The target is the damage-inducible protein DinB from an unclassified Helicobacter, possibly a single domain of it: MKNQGVKDALRLFAKFNKTANEDVANILGKLSKDELTKDRGLYFKSLQGTVNHILNADLIMYGTKFSTFGKGVKKLDYLKEDMSLKDEIANDYEAYKKARAATSDMIIEVIESIDEFYTEYRLVTPNKDIIKPRYQVMMAVLNHATHHRGEISGMLDAMGVENDFNGLMAI

The starting design is a 63-residue minibinder: MRRIRIDDDDGRIDEYIRMLKSLLADPETGKPLSEEVLRKALKDPEIAKEFLALLDAFTDDDD

Modelled complex:
């Protein structure tokens, strides 16, 4: 019962995440390469740098760590050995869009592959370890993507580009 | 943690490696990433920025 309720919540959030990532990808796909790569003062400098960061974090956490929580999923081949995005994805927006879509689907598949969400996840720190149920760290990564999409939305607003990525209730 | 710099202080880089090993997994094996891979990655400023931003997302304790 508690596992099913949390799984349903993660399913909803991941479905929203997929839709929002697709909307961002479509809006940014209408921009020129110069507009995508221009340093706009964002933490990851450009719009393209910011969406690359979201994708990288999703691949690292869902594609490697969280996929070990269940039976696993088909691996995506988008990371270098050092866990950075492959150059073709990081530097070619059409390759990015394809990888982003596949990764959003992989996140859903990882959630579906897991039956136990309350097993403890341990993050070692210099002071004391942070111990959380698995579902909380999985949710934190979906929230991380939402946070960065908020940065993109604010930048698009400043550019006069219409956008709306905040439709969780419409899912 | 707005901007993160990795210096050559062994104590600090070793702390980051321990944290990253607990956070991440090797995509081939599902086991922790090797210390050698992480140490090499943390010496690249752009790759380090990605990893440390990830750590900040999980370790930001305001309470």
């Amino acid at each position: 019962m508690k596992n099913q309720g949390v799984k349903d919540a993660l399913r909803l959030f991941a479905k929203f995440n997929k839709t929002a990532n697709e909307d961002v990808a479509n809006i940014l796909g209408k921009l020129s390469k110069d507009e995508l790569t221009k340093d706009r003062g964002l933490y990851f400098k450009s719009l393209q740098g910011t969406v690359n960061h979201i994708l990288n974090a999703d691949l690292i956490m869902y594609g490697t760590k969280f996929s070990t929580f269940g039976k696993g999923v088909k691996k995506l081949d988008y990371l270098k050995e050092d866990m950075s995005l492959k150059d073709e994805i990081a530097n070619d927006y059409e390759a990015y869009k394809k990888a982003r879509a596949a990764t959003s689907d992989m996140i859903i598949e990882v959630i579906e592959s897991i039956d136990e969400f309350y097993t403890e996840y341990r993050l070692v720190t210099p002071n004391k370890d942070i111990i959380k149920p698995r579902y909380q760290v999985m949710m934190a990564v979906l929230n991380h993507a939402t946070h960065h999409r908020g940065e993109i939305s604010g930048m698009l607003d400043a550019m006069g580009v219409e956008n709306d990525f905040n439709g969780l209730m419409a899912i | 943690m707005r901007r993160i710099r990795i210096d050559d202080d062994d104590g600090r880089i070793d702390e980051y490696i321990r944290m990253l090993k607990s956070l991440l997994a090797d995509p081939e094996t599902g086991k922790p990433l090797s210390e050698e891979v992480l140490r090499k990655a943390l010496k690249d400023p752009e790759i380090a920025k990605e990893f440390l931003a990830l750590l900040d997302a999980f370790t930001d304790d305001d309470d």

The binder's first helix lies against target residues Leu123 to Pro126, and the following loop reaches target Ile60, Thr64, Lys65 and Met83. Its third helix runs from target Tyr43, Phe44 and His53 to a nonpolar patch formed by Met61, Val137 and Val141.

All structures and binding outcomes here are computed, and none is measured. Each candidate is compared with the baseline, meaning the best design so far.

## Candidate 1

Q: What does E50N do in the binder's third helix?

A: The modelled interface improves, and this becomes the baseline. Binder Glu50 rests against target Phe44 and His53 and hydrogen-bonds to the histidine. Asn50 gives up the packing but keeps that bond and adds one to target Asn56. A shorter, neutral amide may fit these polar partners better.

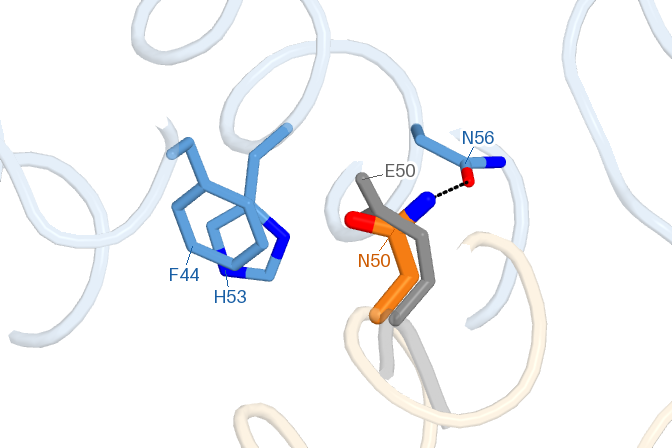
E50N is shown with the old side chain in gray, the new one in orange, and target Phe44, His53 and Asn56 in blue. The close-ups each come from a single predicted structure, whose polar contacts are dashed; only those that persist from model to model count as bonds in the text.

## Candidate 2

Q: One turn along the helix, how does A53V fare?

A: The modelled interface is essentially unchanged, so alanine stays. In the starting design, binder Ala53 touches target Phe44. The larger valine also reaches target Tyr43 and His53, but the extra contact brings no evident benefit.

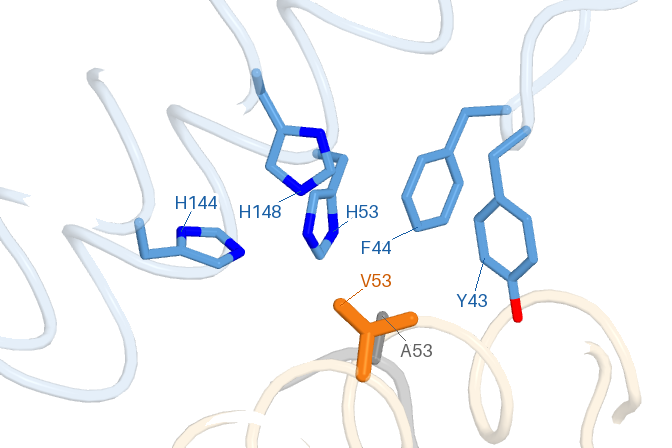
A53V is shown near target Tyr43, Phe44 and His53.

## Candidate 3

Q: What follows from A57I, farther along the same helix?

A: The substitution improves the modelled interface and is kept. Binder Ala57 meets only target His144, whereas isoleucine extends to target Ala140 too, probably filling space that a methyl group leaves open. Nearby, binder Leu54 shifts from target Met61 to target Ala57 and Ile60, and binder Leu24 loses Ile60.

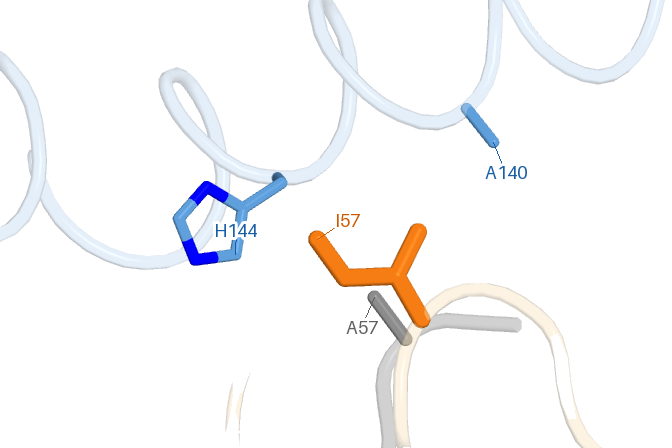
A57I is shown beside target Ala140 and His144.

## Candidate 4

Q: What happens with V37Y in the second helix?

A: The modelled interface deteriorates, and the baseline stands. Binder Val37 only grazes target Glu81. Tyrosine lies against target Glu81 and Asp82 and hydrogen-bonds to the Asp82 backbone, but binder Ala25 loses its backbone bond to target Thr64 and its contact with Lys65. The bulky ring may gain its local contacts by unsettling the loop.

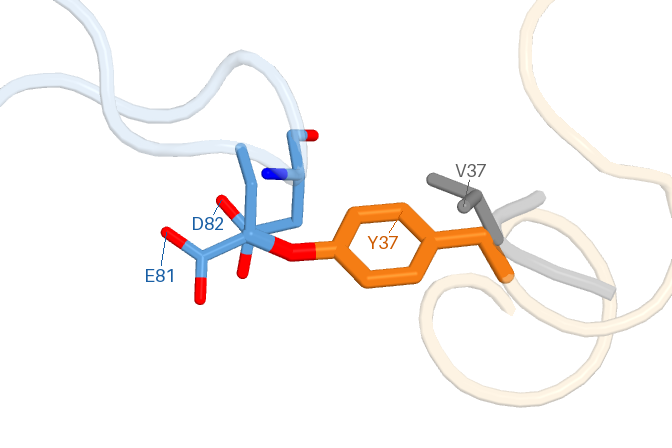
V37Y is shown with target Glu81 and Asp82.

## Candidate 5

Q: How do F51L/A53D behave together?

A: The modelled interface holds level, and neither is adopted. Binder Phe51 sits against target Met83, while the smaller leucine just brushes Met83 and Ile60. Binder Asp53 firms up alanine's faint contacts with target Phe44 and His53 and hydrogen-bonds to target His53 and His144. The effects could cancel, or both could be small.

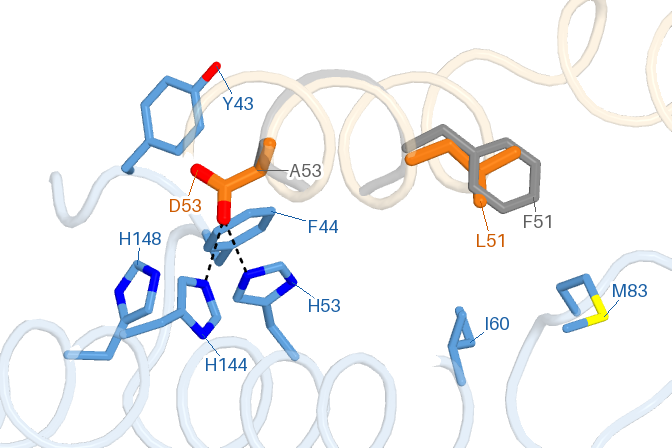
F51L/A53D is shown with target residues including Phe44, His53, Met83 and His144.

## Candidate 6

Q: What is the result of A25L/F51L?

A: This pair improves the modelled interface and enters the baseline. In the binder's loop, Leu25 keeps alanine's contact with target Lys65 but loses the packing and backbone bond at Thr64. Binder Leu51 again makes only light contacts, while binder Leu24 gains target Met83 and binder Arg2 gains target Tyr43. These mixed changes do not clearly explain the result, and neither substitution is tested alone.

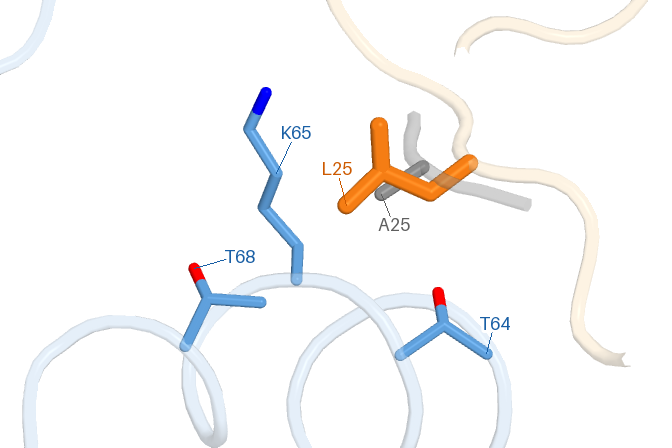
A25L is shown beside target Thr64, Lys65 and Thr68.

## Candidate 7

Q: What comes of E28F in the same loop?

A: There is no appreciable change in the modelled interface, so glutamate remains. Binder Glu28 forms a salt bridge with target Lys75 but sits near the like-charged Asp77. Phenylalanine leans on target Lys80 and Glu81 instead. Removing an attraction and a repulsion together may roughly balance out.

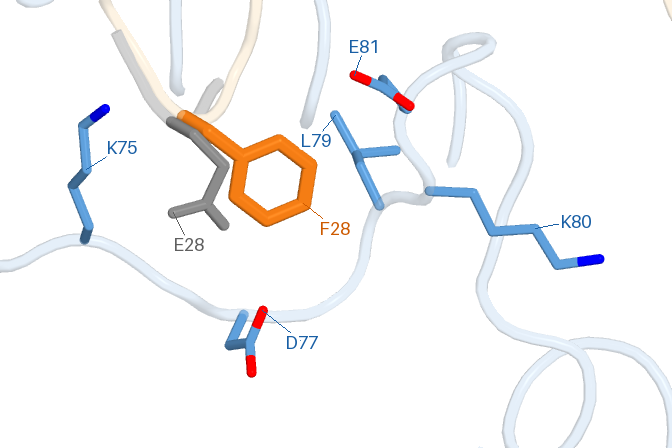
E28F is shown among target Lys75, Asp77, Lys80 and Glu81.

## Candidate 8

Q: What does A53D do by itself?

A: It leaves the modelled interface about where it was and is not retained. Unlike alanine, binder Asp53 sits snugly against target Phe44 and hydrogen-bonds to target His53, His144 and His148. The cost of stripping water from a carboxylate may offset those bonds.

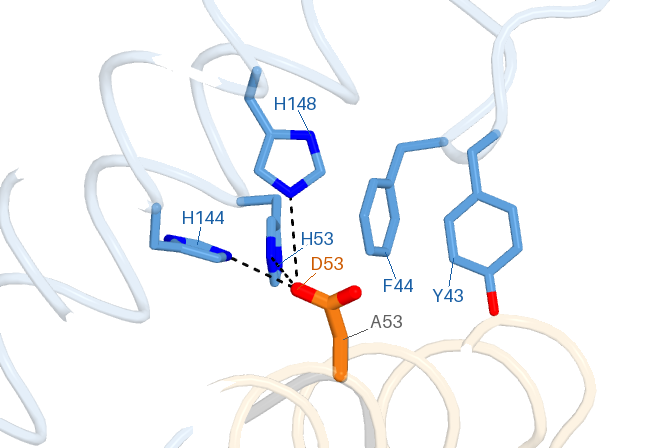
A53D is shown with target Phe44, His53, His144 and His148.

## Candidate 9

Q: How does the first helix respond to E15Q?

A: The modelled interface stays much the same, as does the baseline. Binder Glu15 and its glutamine replacement both lie against target Pro126, which suggests that this contact does not need a charge.

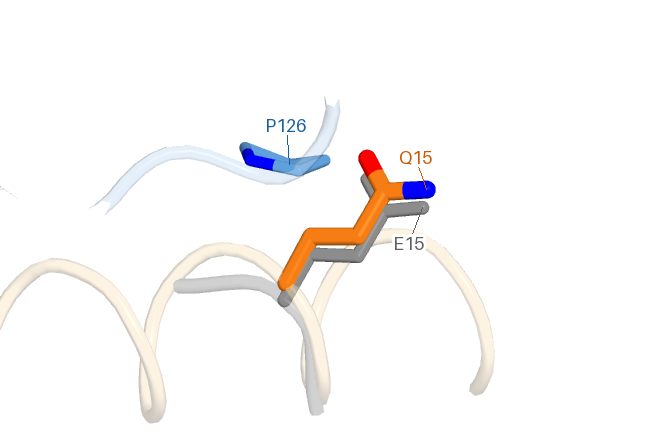
E15Q is shown next to target Pro126.

## Candidate 10

Q: What is the effect of R2F/N50W/I57H?

A: The modelled interface deteriorates sharply, and the candidate is dropped. In the baseline, binder Arg2 touches target Tyr43 and forms a salt bridge with Glu151, binder Asn50 bonds to target His53, and binder Ile57 meets target Ala140 and His144. The variant cannot be placed reliably on the target, so its contacts are unknown. Crowding by the new rings is plausible, but no single substitution can be blamed.

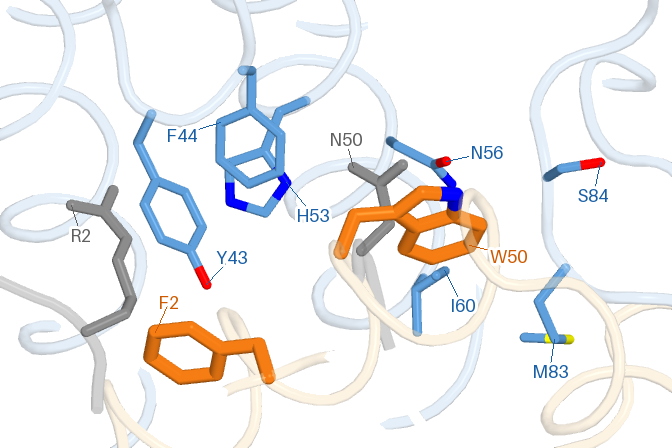
R2F and N50W are shown with target residues including Tyr43, Phe44, His53 and Asn56.

## Candidate 11

Q: Where does P27Y/L33N/N50L lead?

A: The modelled interface deteriorates, so these are set aside. Binder Pro27 and Leu33 both contact target Met83, and the Pro27 backbone bonds to target Lys75. Neither replacement holds a lasting contact. Binder Leu50 rests on target Asn56 and Ile60 but cannot keep asparagine's hydrogen bond to His53. Any of these losses could contribute.

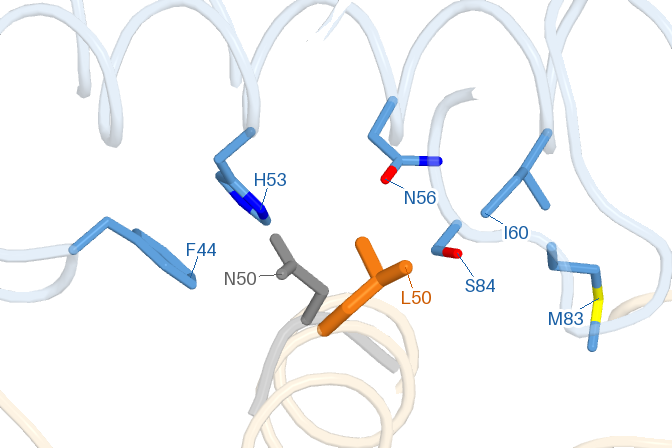
N50L is shown near target His53, Asn56 and Ile60.

## Candidate 12

Q: How does E15D/L51K compare with the baseline?

A: The modelled interface is about equal, and the pair is not carried forward. Binder Asp15 keeps glutamate's contact with target Pro126. Binder Lys51 replaces leucine's glancing contacts with a hydrogen bond to the backbone of target Asp82, while binder Ile47 loses target Ser84. Both substituted positions appear tolerant.

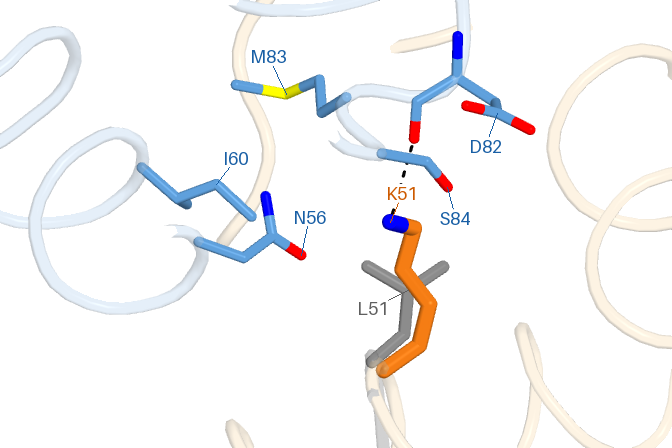
L51K is shown near target Ile60, Asp82 and Met83.

## Candidate 13

Q: What does the isomer swap L54I bring?

A: The modelled interface improves, giving a new baseline. Binder Leu54 contacts target Ala57 and Ile60, whereas isoleucine contacts target Ala57 and Met61. Binder Leu55 also gains target Leu123, and binder Phe58 gains target Phe66. Branching closer to the backbone may seat the helix better on this nonpolar surface.

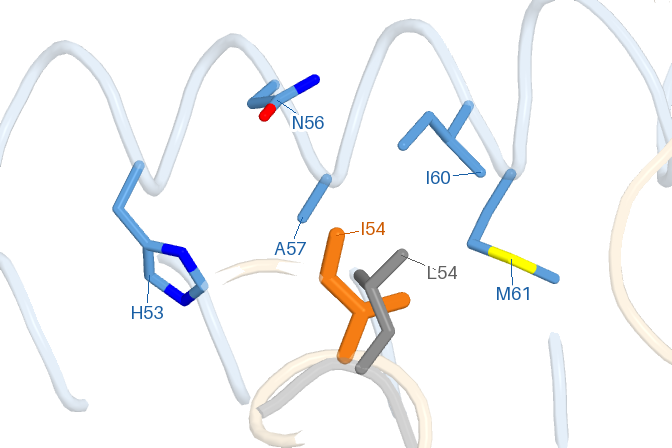
L54I is shown with target Ala57, Ile60 and Met61.

## Candidate 14

Q: What about K49R, early in the third helix?

A: It makes no real difference to the modelled interface, and lysine stays in the baseline. Either binder side chain lies along target Tyr43 and Phe44 and hydrogen-bonds to the Tyr43 backbone. Both are long, with a hydrogen-bond donor at the tip, which seems sufficient here.

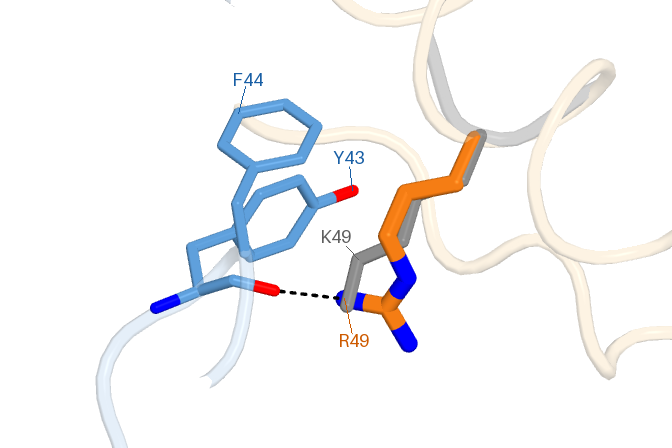
K49R is shown against target Tyr43 and Phe44.

## Candidate 15

Q: How does L24P/N50D/A53D turn out?

A: The modelled interface deteriorates severely, and none is kept. Binder Pro24 touches target Lys65 in place of leucine's Met83, and binder Leu23 and Leu25 lose target Met61 and Thr64, respectively. Binder Asp50 keeps the bond to target His53, while Asp53 again bonds to the target histidines. Since A53D alone is neutral on an earlier baseline, likelier causes are a loop distorted by proline or the closely spaced negative charges.

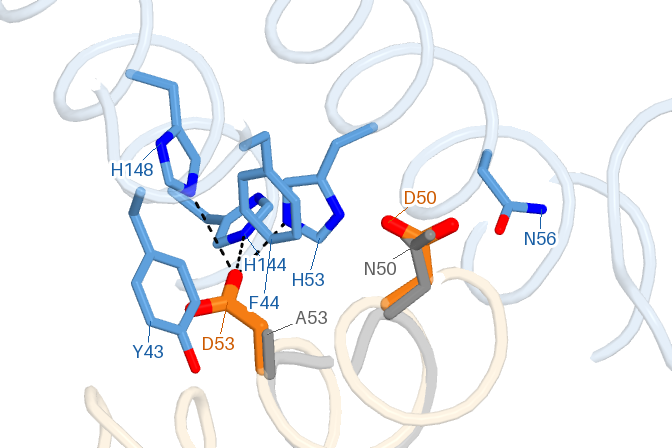
N50D and A53D are shown with target residues including His53, His144 and His148.

## Candidate 16

Q: What does F58K do near the end of the third helix?

A: A large deterioration of the modelled interface follows, so phenylalanine stays. Binder Phe58 nestles among target Met61, Phe66, Val137 and Val141. Lysine leaves that pocket for target Tyr43, and binder Ile57 loses target Ala140. A charged group is probably too costly to bury here, so the binder shifts its pose.

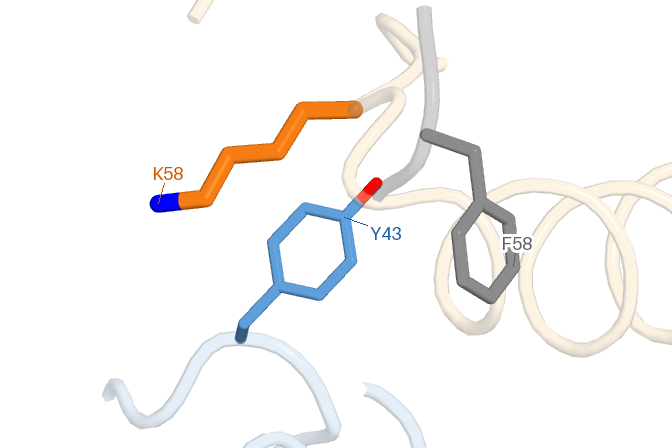
F58K is shown near target Tyr43, with the old binder laid onto the new pose.

## Candidate 17

Q: At the binder's N-terminus, what does R2M change?

A: The modelled interface hardly moves, and the baseline is retained. Binder Arg2 has no persistent target contact in this baseline, and neither does methionine, so there is apparently little to gain or lose.

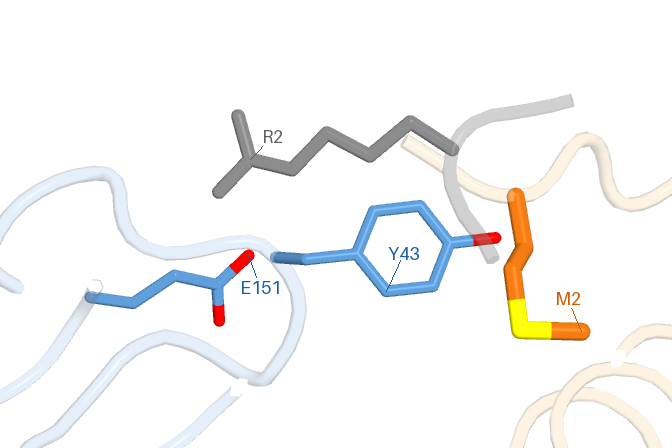
R2M is shown with target Tyr43 and Glu151.

## Candidate 18

Q: What results from D26S/L33P/K49R?

A: Together they improve the modelled interface and are adopted. Binder Ser26 skims target Met83, where aspartate makes no lasting contact, and Pro33 and Arg49 preserve their predecessors' contacts. Binder Leu24 gains target Ile60, Leu25 gains a backbone bond to target Thr64, and Pro27 trades its bond to target Lys75 for contact with Thr64. Because K49R alone is neutral, a better-seated loop is the likelier explanation, though D26S and L33P cannot be separated.

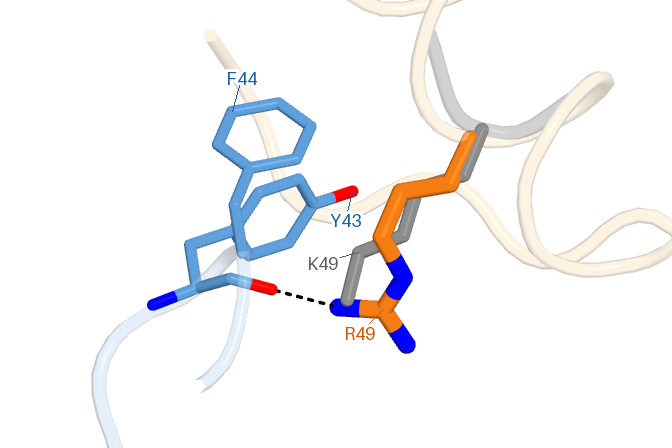
K49R is shown alongside target Tyr43 and Phe44.

## The resulting design

Candidate 18 is the best overall, carrying A25L/D26S/L33P/K49R/E50N/F51L/L54I/A57I. Its modelled interface is confidently predicted and greatly improved over the start.

Its sequence is: MRRIRIDDDDGRIDEYIRMLKSLLLSPETGKPPSEEVLRKALKDPEIARNLLAILDIFTDDDD

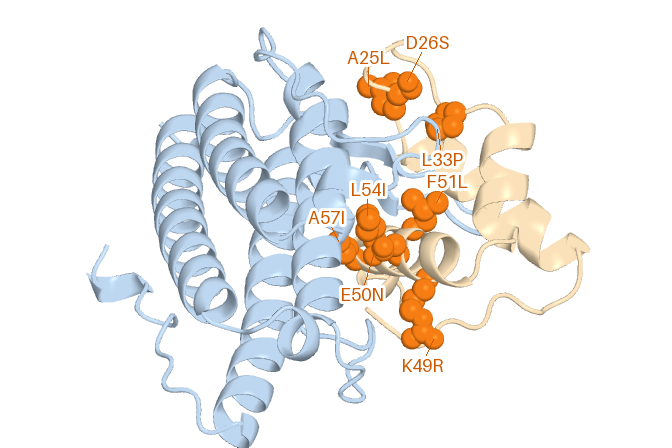
The final complex has the target in pale blue, the binder in pale orange, and side chains that differ from the start as orange spheres.

## What the target wants

The predictions favor a nonpolar face on the binder's third helix: Phe58 against target Met61, Val137 and Val141, Ile54 against target Ala57 and Met61, and Ile57 against target Ala140 and His144. Beside this core, they prefer the small, neutral Asn50 for hydrogen bonding to target His53. Lysine or arginine serves at binder position 49, along target Tyr43 and Phe44.

They also favor keeping binder Leu23, Leu24, Leu25, Pro27 and Pro33 against the target surface formed by Ile60, Met61, Thr64, Lys65 and Met83, although the evidence here comes from combined substitutions. Binder Met19 and Ser22 hold the other edge at target Val124 to Pro126. Binder positions 2, 15, 28, 51 and 53 show some tolerance.

The predictions argue against lysine at binder position 58, tyrosine at 37, and combinations that disturb the loop while replacing Asn50. Added contacts are not enough in themselves, as the hydrogen bonds from binder Asp53 to the target's histidines bring no predicted gain.